Nanobody mutations against ferrous iron transport protein A

The target is bacterial ferrous iron transport protein A: MRKRHRQRGHPEESAEDTLPLTALRVGEAGTVRELRLHDHTIAQKLLALGVVPGVRVKVVQRFPVYVLQIGFTQIAIDHHLAKAVRVEPDTET

The starting nanobody, numbered sequentially along its chain, is: QVQLQESGGGLVQAGGSLRLSCAASGSSFSLRTMGWYRQAPGKQRELLASINSSGSTYYADSVKDRFTISRDNAKNTVYLQINSLKPEDTAVYYCNSRLDLGGGIALIYWGQGTQVTVSS

The predicted pose of the binder on its target:
């Protein structure tokens, strides 16, 4: 599989560098870029809990549900919600 | 905001028993699922027991015949009775709170832990 080249200067290019939270292993972190959710009530709950663009999240647990560390708060979310949260993964450590 | 404070740990001889307590501050205790975890040096934290808001319980197979979880909603407290203790039960024991917010989202809080040491 050839490495895909990132497009430059695109107004929507942030989505090209994002992964779902489900792609992170336990102990890995990333910066939230987007929530891909149709349900506005659920999206507002996540935003209120600090799952907002620009905020760093760390995966603490993947099974049976995802547990995320966000600042001093931990939240548990189902797999489909974790898949909908798009992050830019940390570049190291 | 919820704060969890464990107590009741200490040094005990093999075969002995302890009752761990976890007092919770804040509101909505009766709506929370409370749990007990432990972590021994060099090992991953493991779930031992939980009790949900309706009183239904879960136990890990390794402890289900020796440990009993209970809650007292009037005192905002969850307990873990740990019987027939073995040296391999030596660990820091943590209280955990989970509040379901609906839609597949929950808030998680941890206590600071209480040491249990079982001498042979």
């Amino acid at each position: 599989m050839r490495k895909r080249h990132r497009q430059r200067g695109h107004p929507e290019e942030s989505a090209e560098d994002t992964l779902p939270l489900t792609a992170l292993r336990v102990g890995e972190a990333g910066t939230v870029r987007e929530l891909r959710l149709h349900d506005h009530t659920i999206a507002q709950k996540l935003l209120a809990l600090g799952v907002v663009p620009g905020v760093r999240v760390k995966v603490v647990q993947r099974f049976p549900v995802y547990v995320l560390q966000i600042g001093f708060t931990q939240i548990a979310i189902d797999h489909h919600l974790a898949k909908a949260v798009r992050v830019e993964p940390d570049t190291e450590t | 905001q919820v704060q969890l404070q464990e107590s009741g740990g200490g040094l005990v001889q093999a075969g002995g028993s302890l009752r761990l307590s976890c007092a919770a501050s804040g509101s909505s205790f009766s709506l929370r699922t409370m749990g007990w975890y432990r972590q021994a040096p060099g090992k991953q934290r493991e779930l031992l027991a939980s009790i949900n808001s309706s009183g239904s319980t879960y136990y890990a197979d390794s402890v289900k015949d020796r440990f009993t979880i209970s809650r007292d909603n009037a005192k905002n407290t969850v307990y873990l009775q740990i019987n027939s203790l073995k040296p391999e039960d030596t660990a820091v024991y943590y209280c955990n709170s989970r509040l379901d917010l609906g839609g597949g989202i929950a808030l998680i809080y941890w206590g600071q832990g209480t040491q249990v040491t079982v001498s042979s």

All structures and binding outcomes here were predicted computationally, and none was measured experimentally.

The first design made R98F and I105A in the nanobody's CDR3 loop. R98 had grazed the target's A76, while I105 lay against its K45, L46, I77 and L81. The design was expected to be a much weaker binder than the starting baseline, and no reliable complex emerged. Lost hydrophobic contact at 105 or the lost charge at 98 could have been responsible.

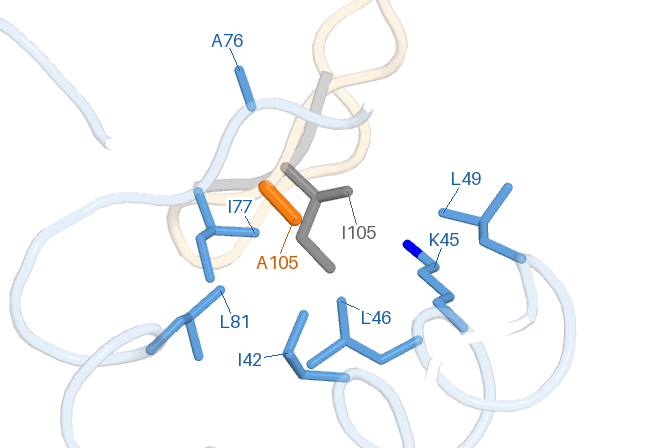
I105A near target K45, L46, I77 and L81, with the old side chain gray, the new one orange and target residues blue. Throughout, dashed lines are the polar contacts of just the one model drawn; a bond that most other predictions lack is treated as absent in the text.

Next came G102N and L107P, also in CDR3, where G102 had brushed target K45 and L107 rested on target L49. This design was far superior by the score and became the baseline. N102 made no lasting contact, and P107 stayed on L49. Elsewhere, the binder's L101 left target K45 and L49 for V65, A76, I77 and D78. Framework residues Y37 and L47 gained a hydrogen bond to target Q61 and contact with P64, respectively, and CDR2's Y58 reached target F63. Proline restricts backbone motion and may have favored this broader fit, though N102 could also have contributed.

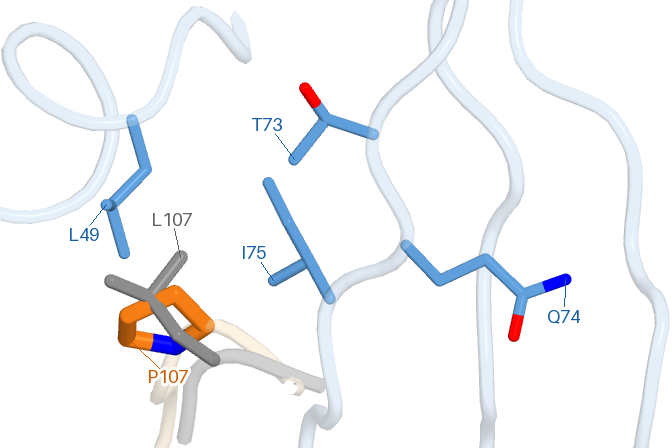
L107P beside target L49, T73, Q74 and I75.

G103W and I105M altered a glycine that skimmed target L81 and an isoleucine now nestled among target L46, L49, I75, I77 and L81. The pair was predicted to destabilize the complex greatly. W103 met target H80, while M105 exchanged I75 for K45. The loop may have accommodated the added bulk poorly.

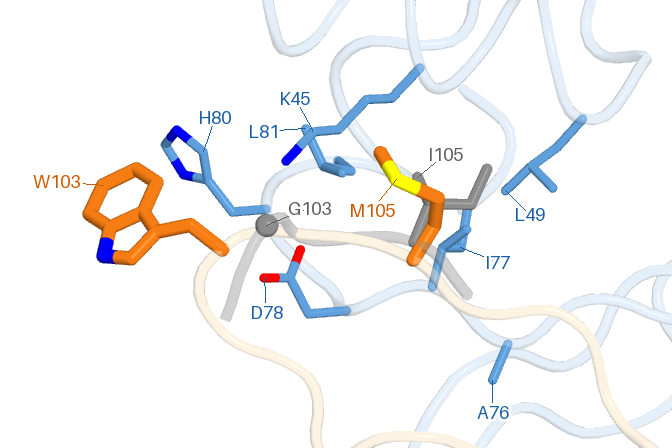
I105M and G103W near target K45, L49, I77, H80 and L81.

L101F and P107R replaced the leucine on target V65, A76, I77 and D78 and the proline on target L49. The result was inferior by the score. F101 lost V65, and R107 moved to target T73 and I75. Giving up two hydrophobic contacts plausibly outweighed the new ones.

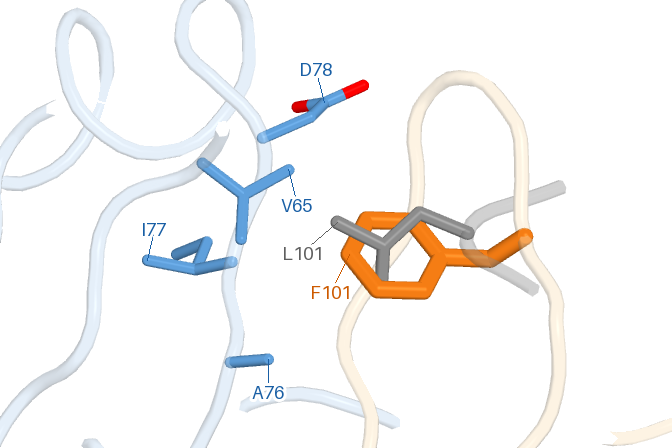
L101F beside target V65, A76, I77 and D78.

Another design combined R98S, at an arginine then touching target V65, with I105E, in the target's hydrophobic patch around L46, L49 and I77. A much weaker binder was expected, and the nanobody found no dependable placement. Burying glutamate among nonpolar residues is costly, although losing the arginine may also have mattered.

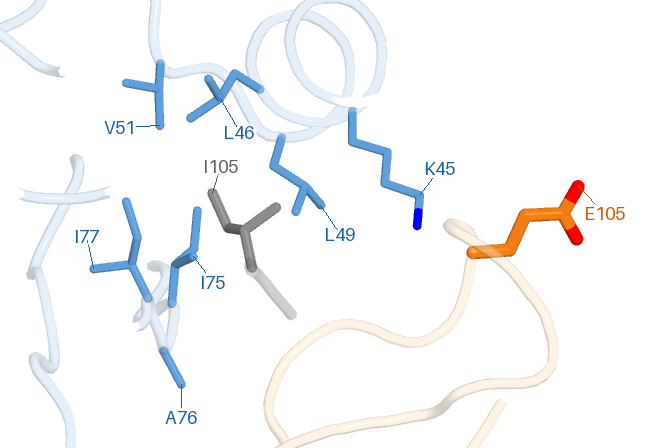
I105E, overlaid on the baseline pose, near target L46, L49, I75 and I77.

L31S changed a CDR1 residue with no persistent target contact, and I105A again shortened the isoleucine in that patch. This design was expected to be a stronger binder, and both mutations entered the baseline. S31 remained off the interface, and A105 touched only target I77, so the contacts did not explain the gain. Alanine was evidently acceptable here, casting suspicion on R98F in the first design, although the surrounding sequence had since changed.

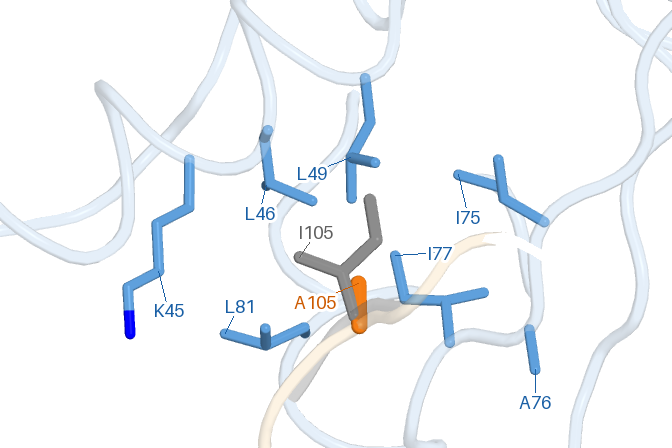
I105A near target L46, L49, I75, I77 and L81.

Y58L and L101I followed, at the tyrosine covering target F63 and P64 and the leucine spanning target V65, A76, I77 and D78. By the score, the design was far inferior. Both new residues kept the same partners, and the binder's R98 added target V65, leaving no obvious explanation. The aromatic ring or leucine's particular shape may have fitted more closely.

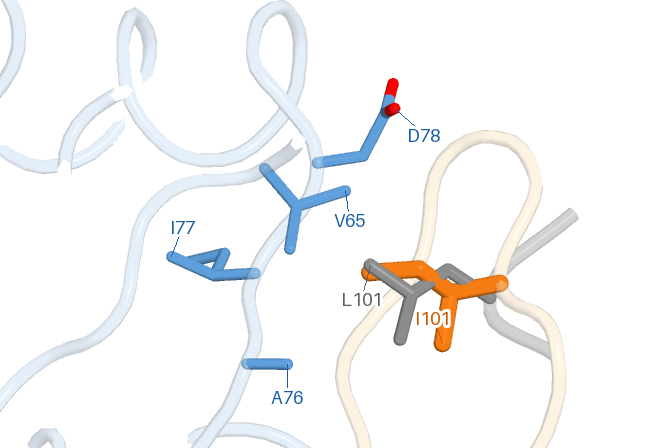
L101I beside target V65, A76, I77 and D78.

L101V shortened that same leucine, while A106L enlarged an alanine whose backbone hydrogen-bonded to that of target A76. Strong destabilization was predicted, with no credible binding arrangement. Valine may have offered too little surface, or leucine at 106 may have crowded the backbone pairing.

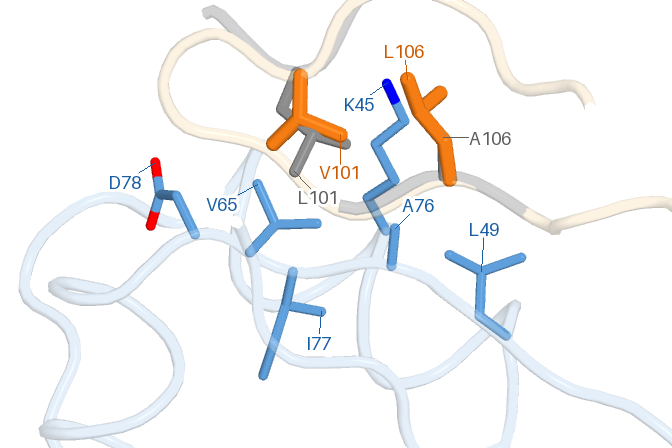
L101V and A106L near target L49, V65, A76, I77 and D78.

G104R and I108D changed two residues that paired backbone to backbone with the target, G104 with D78 and I108 with Q74. I108 also lay against target V67, Q74, I75 and A76. The design was expected to bind far more weakly, and its position on the target was unresolved. Aspartate would suit that largely nonpolar surface poorly, and arginine lacks glycine's backbone freedom.

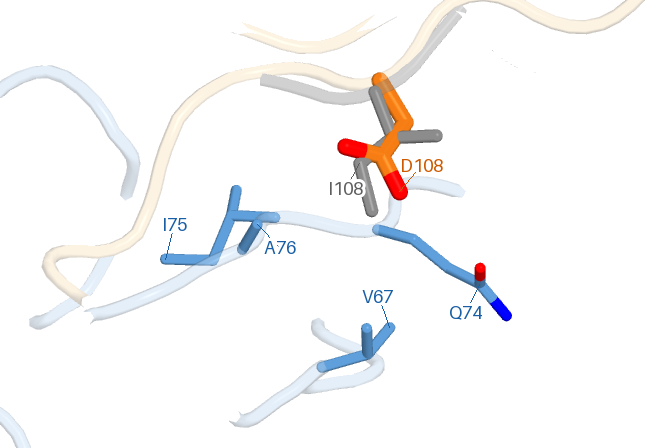
I108D, overlaid on the baseline pose, near target V67, Q74, I75 and A76.

A105Q lengthened the alanine on target I77, and I108V trimmed the isoleucine that reached target V67. This combination proved far inferior by the score. Q105 added target L46, L49 and L81, but V108 lost V67. The binder's P107 also left L49, and R98 shifted from A76 to V65. A polar amide in a hydrophobic patch may have been a poor trade for the lost packing.

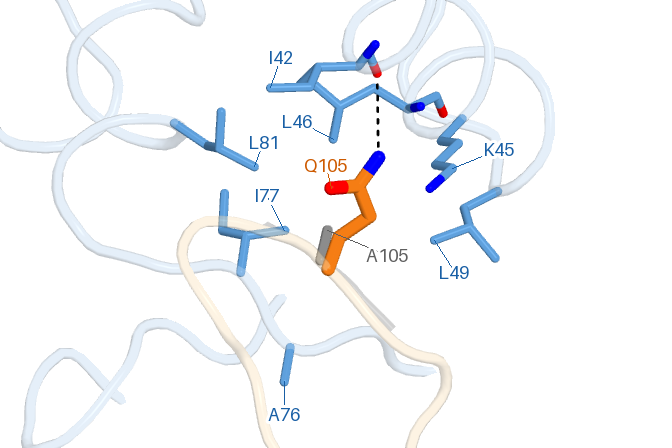
A105Q among target L46, L49, I77 and L81.

G103T and G104S gave side chains to two glycines whose backbones hydrogen-bonded to target D78. Together they were predicted to destabilize the complex substantially. Yet the D78 bonds persisted, S104 added a bond to target K45, and the binder's R98 gained V65. The contacts did not account for the decline, but the loop may have required backbone angles that favor glycine.

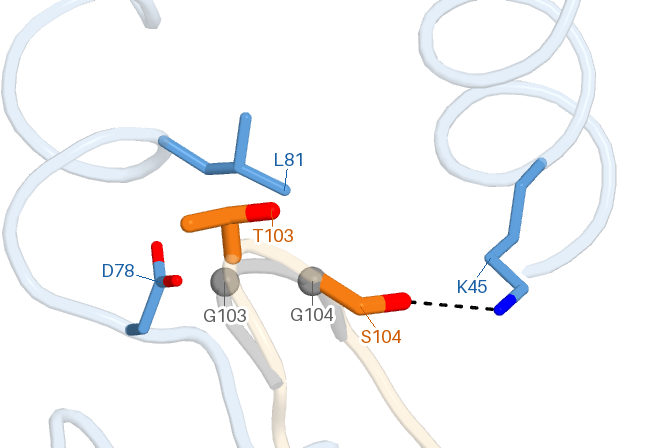
G104S and G103T near target K45, D78 and L81.

L101Q and I108Q put amides at the two aliphatic positions flanking target A76, which had also reached V65 and V67, respectively. The expectation was a much weaker binder, and no trustworthy complex formed. Polar groups probably could not replace the hydrophobic packing on this target strand.

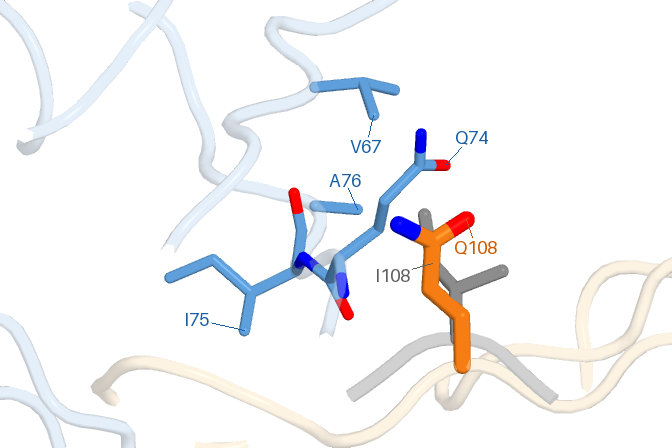
I108Q, overlaid on the baseline pose, near target V67, Q74, I75 and A76.

L101V returned with P107A, shrinking the residues on target V65 and L49, respectively. The score rated this design inferior. V101 kept target A76 and D78 but lost V65 and I77, A107 only skimmed L49, Q74 and I75, and R98 picked up V65. Thinner packing was a likely cause. Because a complex survived with V101, A106L became the likelier reason for its earlier disappearance.

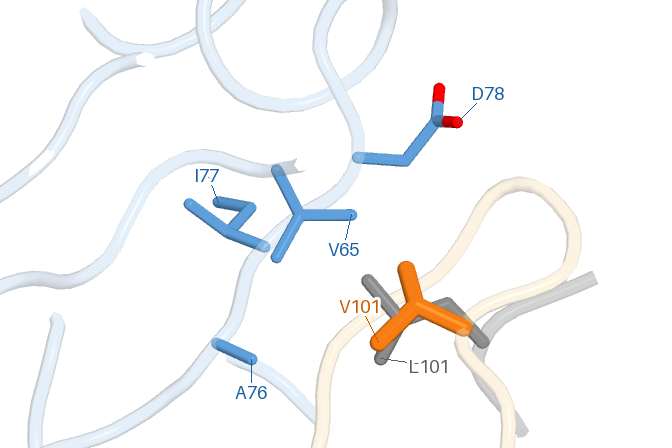
L101V beside target V65, A76, I77 and D78.

G103V and P107Y enlarged the glycine bonded to target D78 and the proline on target L49. The design was predicted to be much less stable as a complex. V103 touched target L81 but lost the D78 bond. Y107 kept L49, added I75 and hydrogen-bonded to the target's A48 backbone. These additions perhaps could not offset a disturbed loop shape.

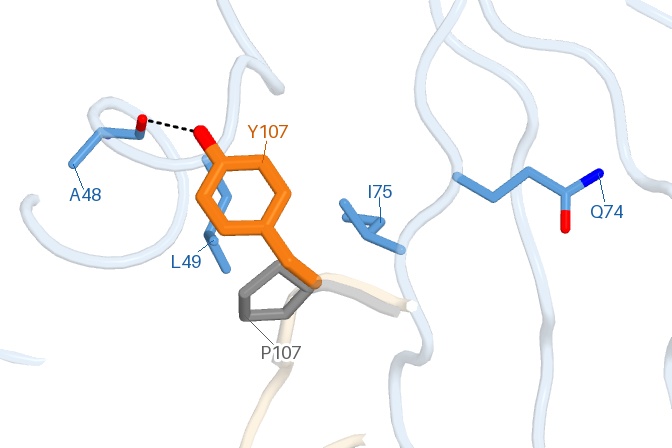
P107Y near target A48, L49, Q74 and I75.

R98L and P107M placed flexible hydrophobic side chains where arginine had met target A76 and proline had met target L49. Far weaker binding was expected, and the nanobody could not be placed with confidence. Every replacement of R98 had ended this way, hinting at a structural role, though each came with a second mutation.

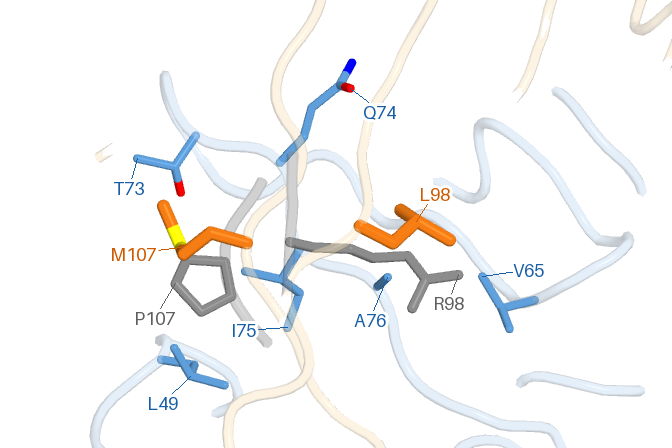
P107M and R98L near target L49, V65, I75 and A76.

Y58R and I108Y changed the tyrosine on target F63 and P64 and the isoleucine on target V67, Q74, I75 and A76. The design was markedly inferior by the score. R58 made no stable contact, and R98 lost target A76. Y108 kept the old contacts and hydrogen-bonded to target Q61, against which the binder's Y37 now packed. Losing the ring on F63 and P64 was a plausible cause.

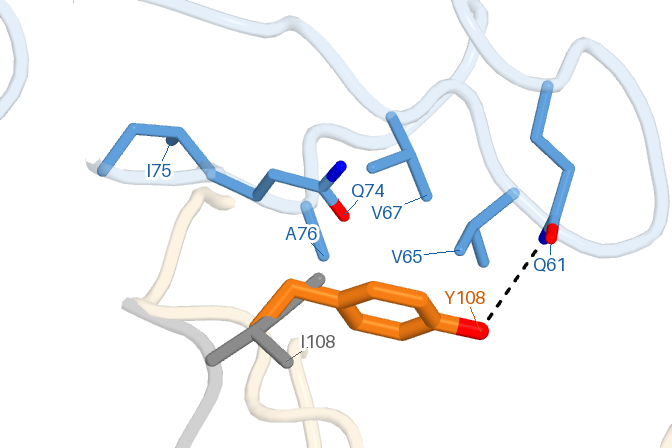
I108Y near target Q61, V67, Q74, I75 and A76.

A106M accompanied I108Y in another design, altering the residues whose backbones paired with target A76 and Q74. It was expected to be a far weaker binder, with no convincing pose. Since Y108 had previously allowed a complex, the long side chain at 106 was the likelier obstacle, echoing A106L.

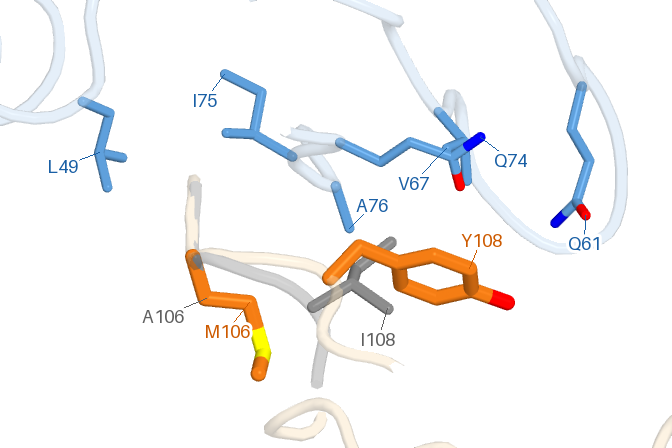
I108Y and A106M near target L49, V67, Q74 and A76.

The best design carried L31S, G102N, I105A and L107P, had a confidently modelled interface and was expected to be a much stronger binder than the starting nanobody: QVQLQESGGGLVQAGGSLRLSCAASGSSFSSRTMGWYRQAPGKQRELLASINSSGSTYYADSVKDRFTISRDNAKNTVYLQINSLKPEDTAVYYCNSRLDLNGGAAPIYWGQGTQVTVSS

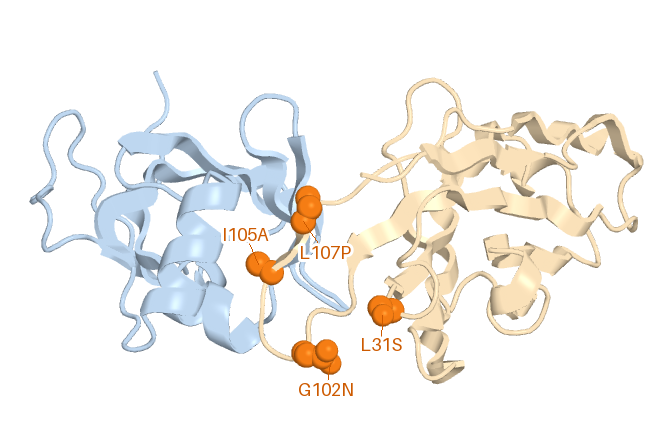
The final complex, with the target pale blue, the binder pale orange and the mutated side chains as orange spheres.

For this target, the predictions favor a CDR3 that runs along residues Q74 to D78, with backbone hydrogen bonds from the binder's I108 to Q74, A106 to A76, and G103 and G104 to D78. Around that pairing, they favor leucine at 101 against target V65 and I77, isoleucine at 108 reaching V67, proline at 107 on L49, and arginine at 98. Small residues suit the stretch between, with glycine at 103 and 104 and alanine at 105 and 106. Outside CDR3, the favored arrangement keeps the binder's Y58 on target F63 and P64, L47 on P64, and hydrogen bonds from Y37 to Q61 and W110 to Q74.

The predictions disfavor bulk at 103 to 106, charged or polar replacements at 101, 105 and 108, and loss of R98, P107 or Y58. Extra contacts alone did not reliably help. Because mutations always came in pairs, each single-position preference remains an inference.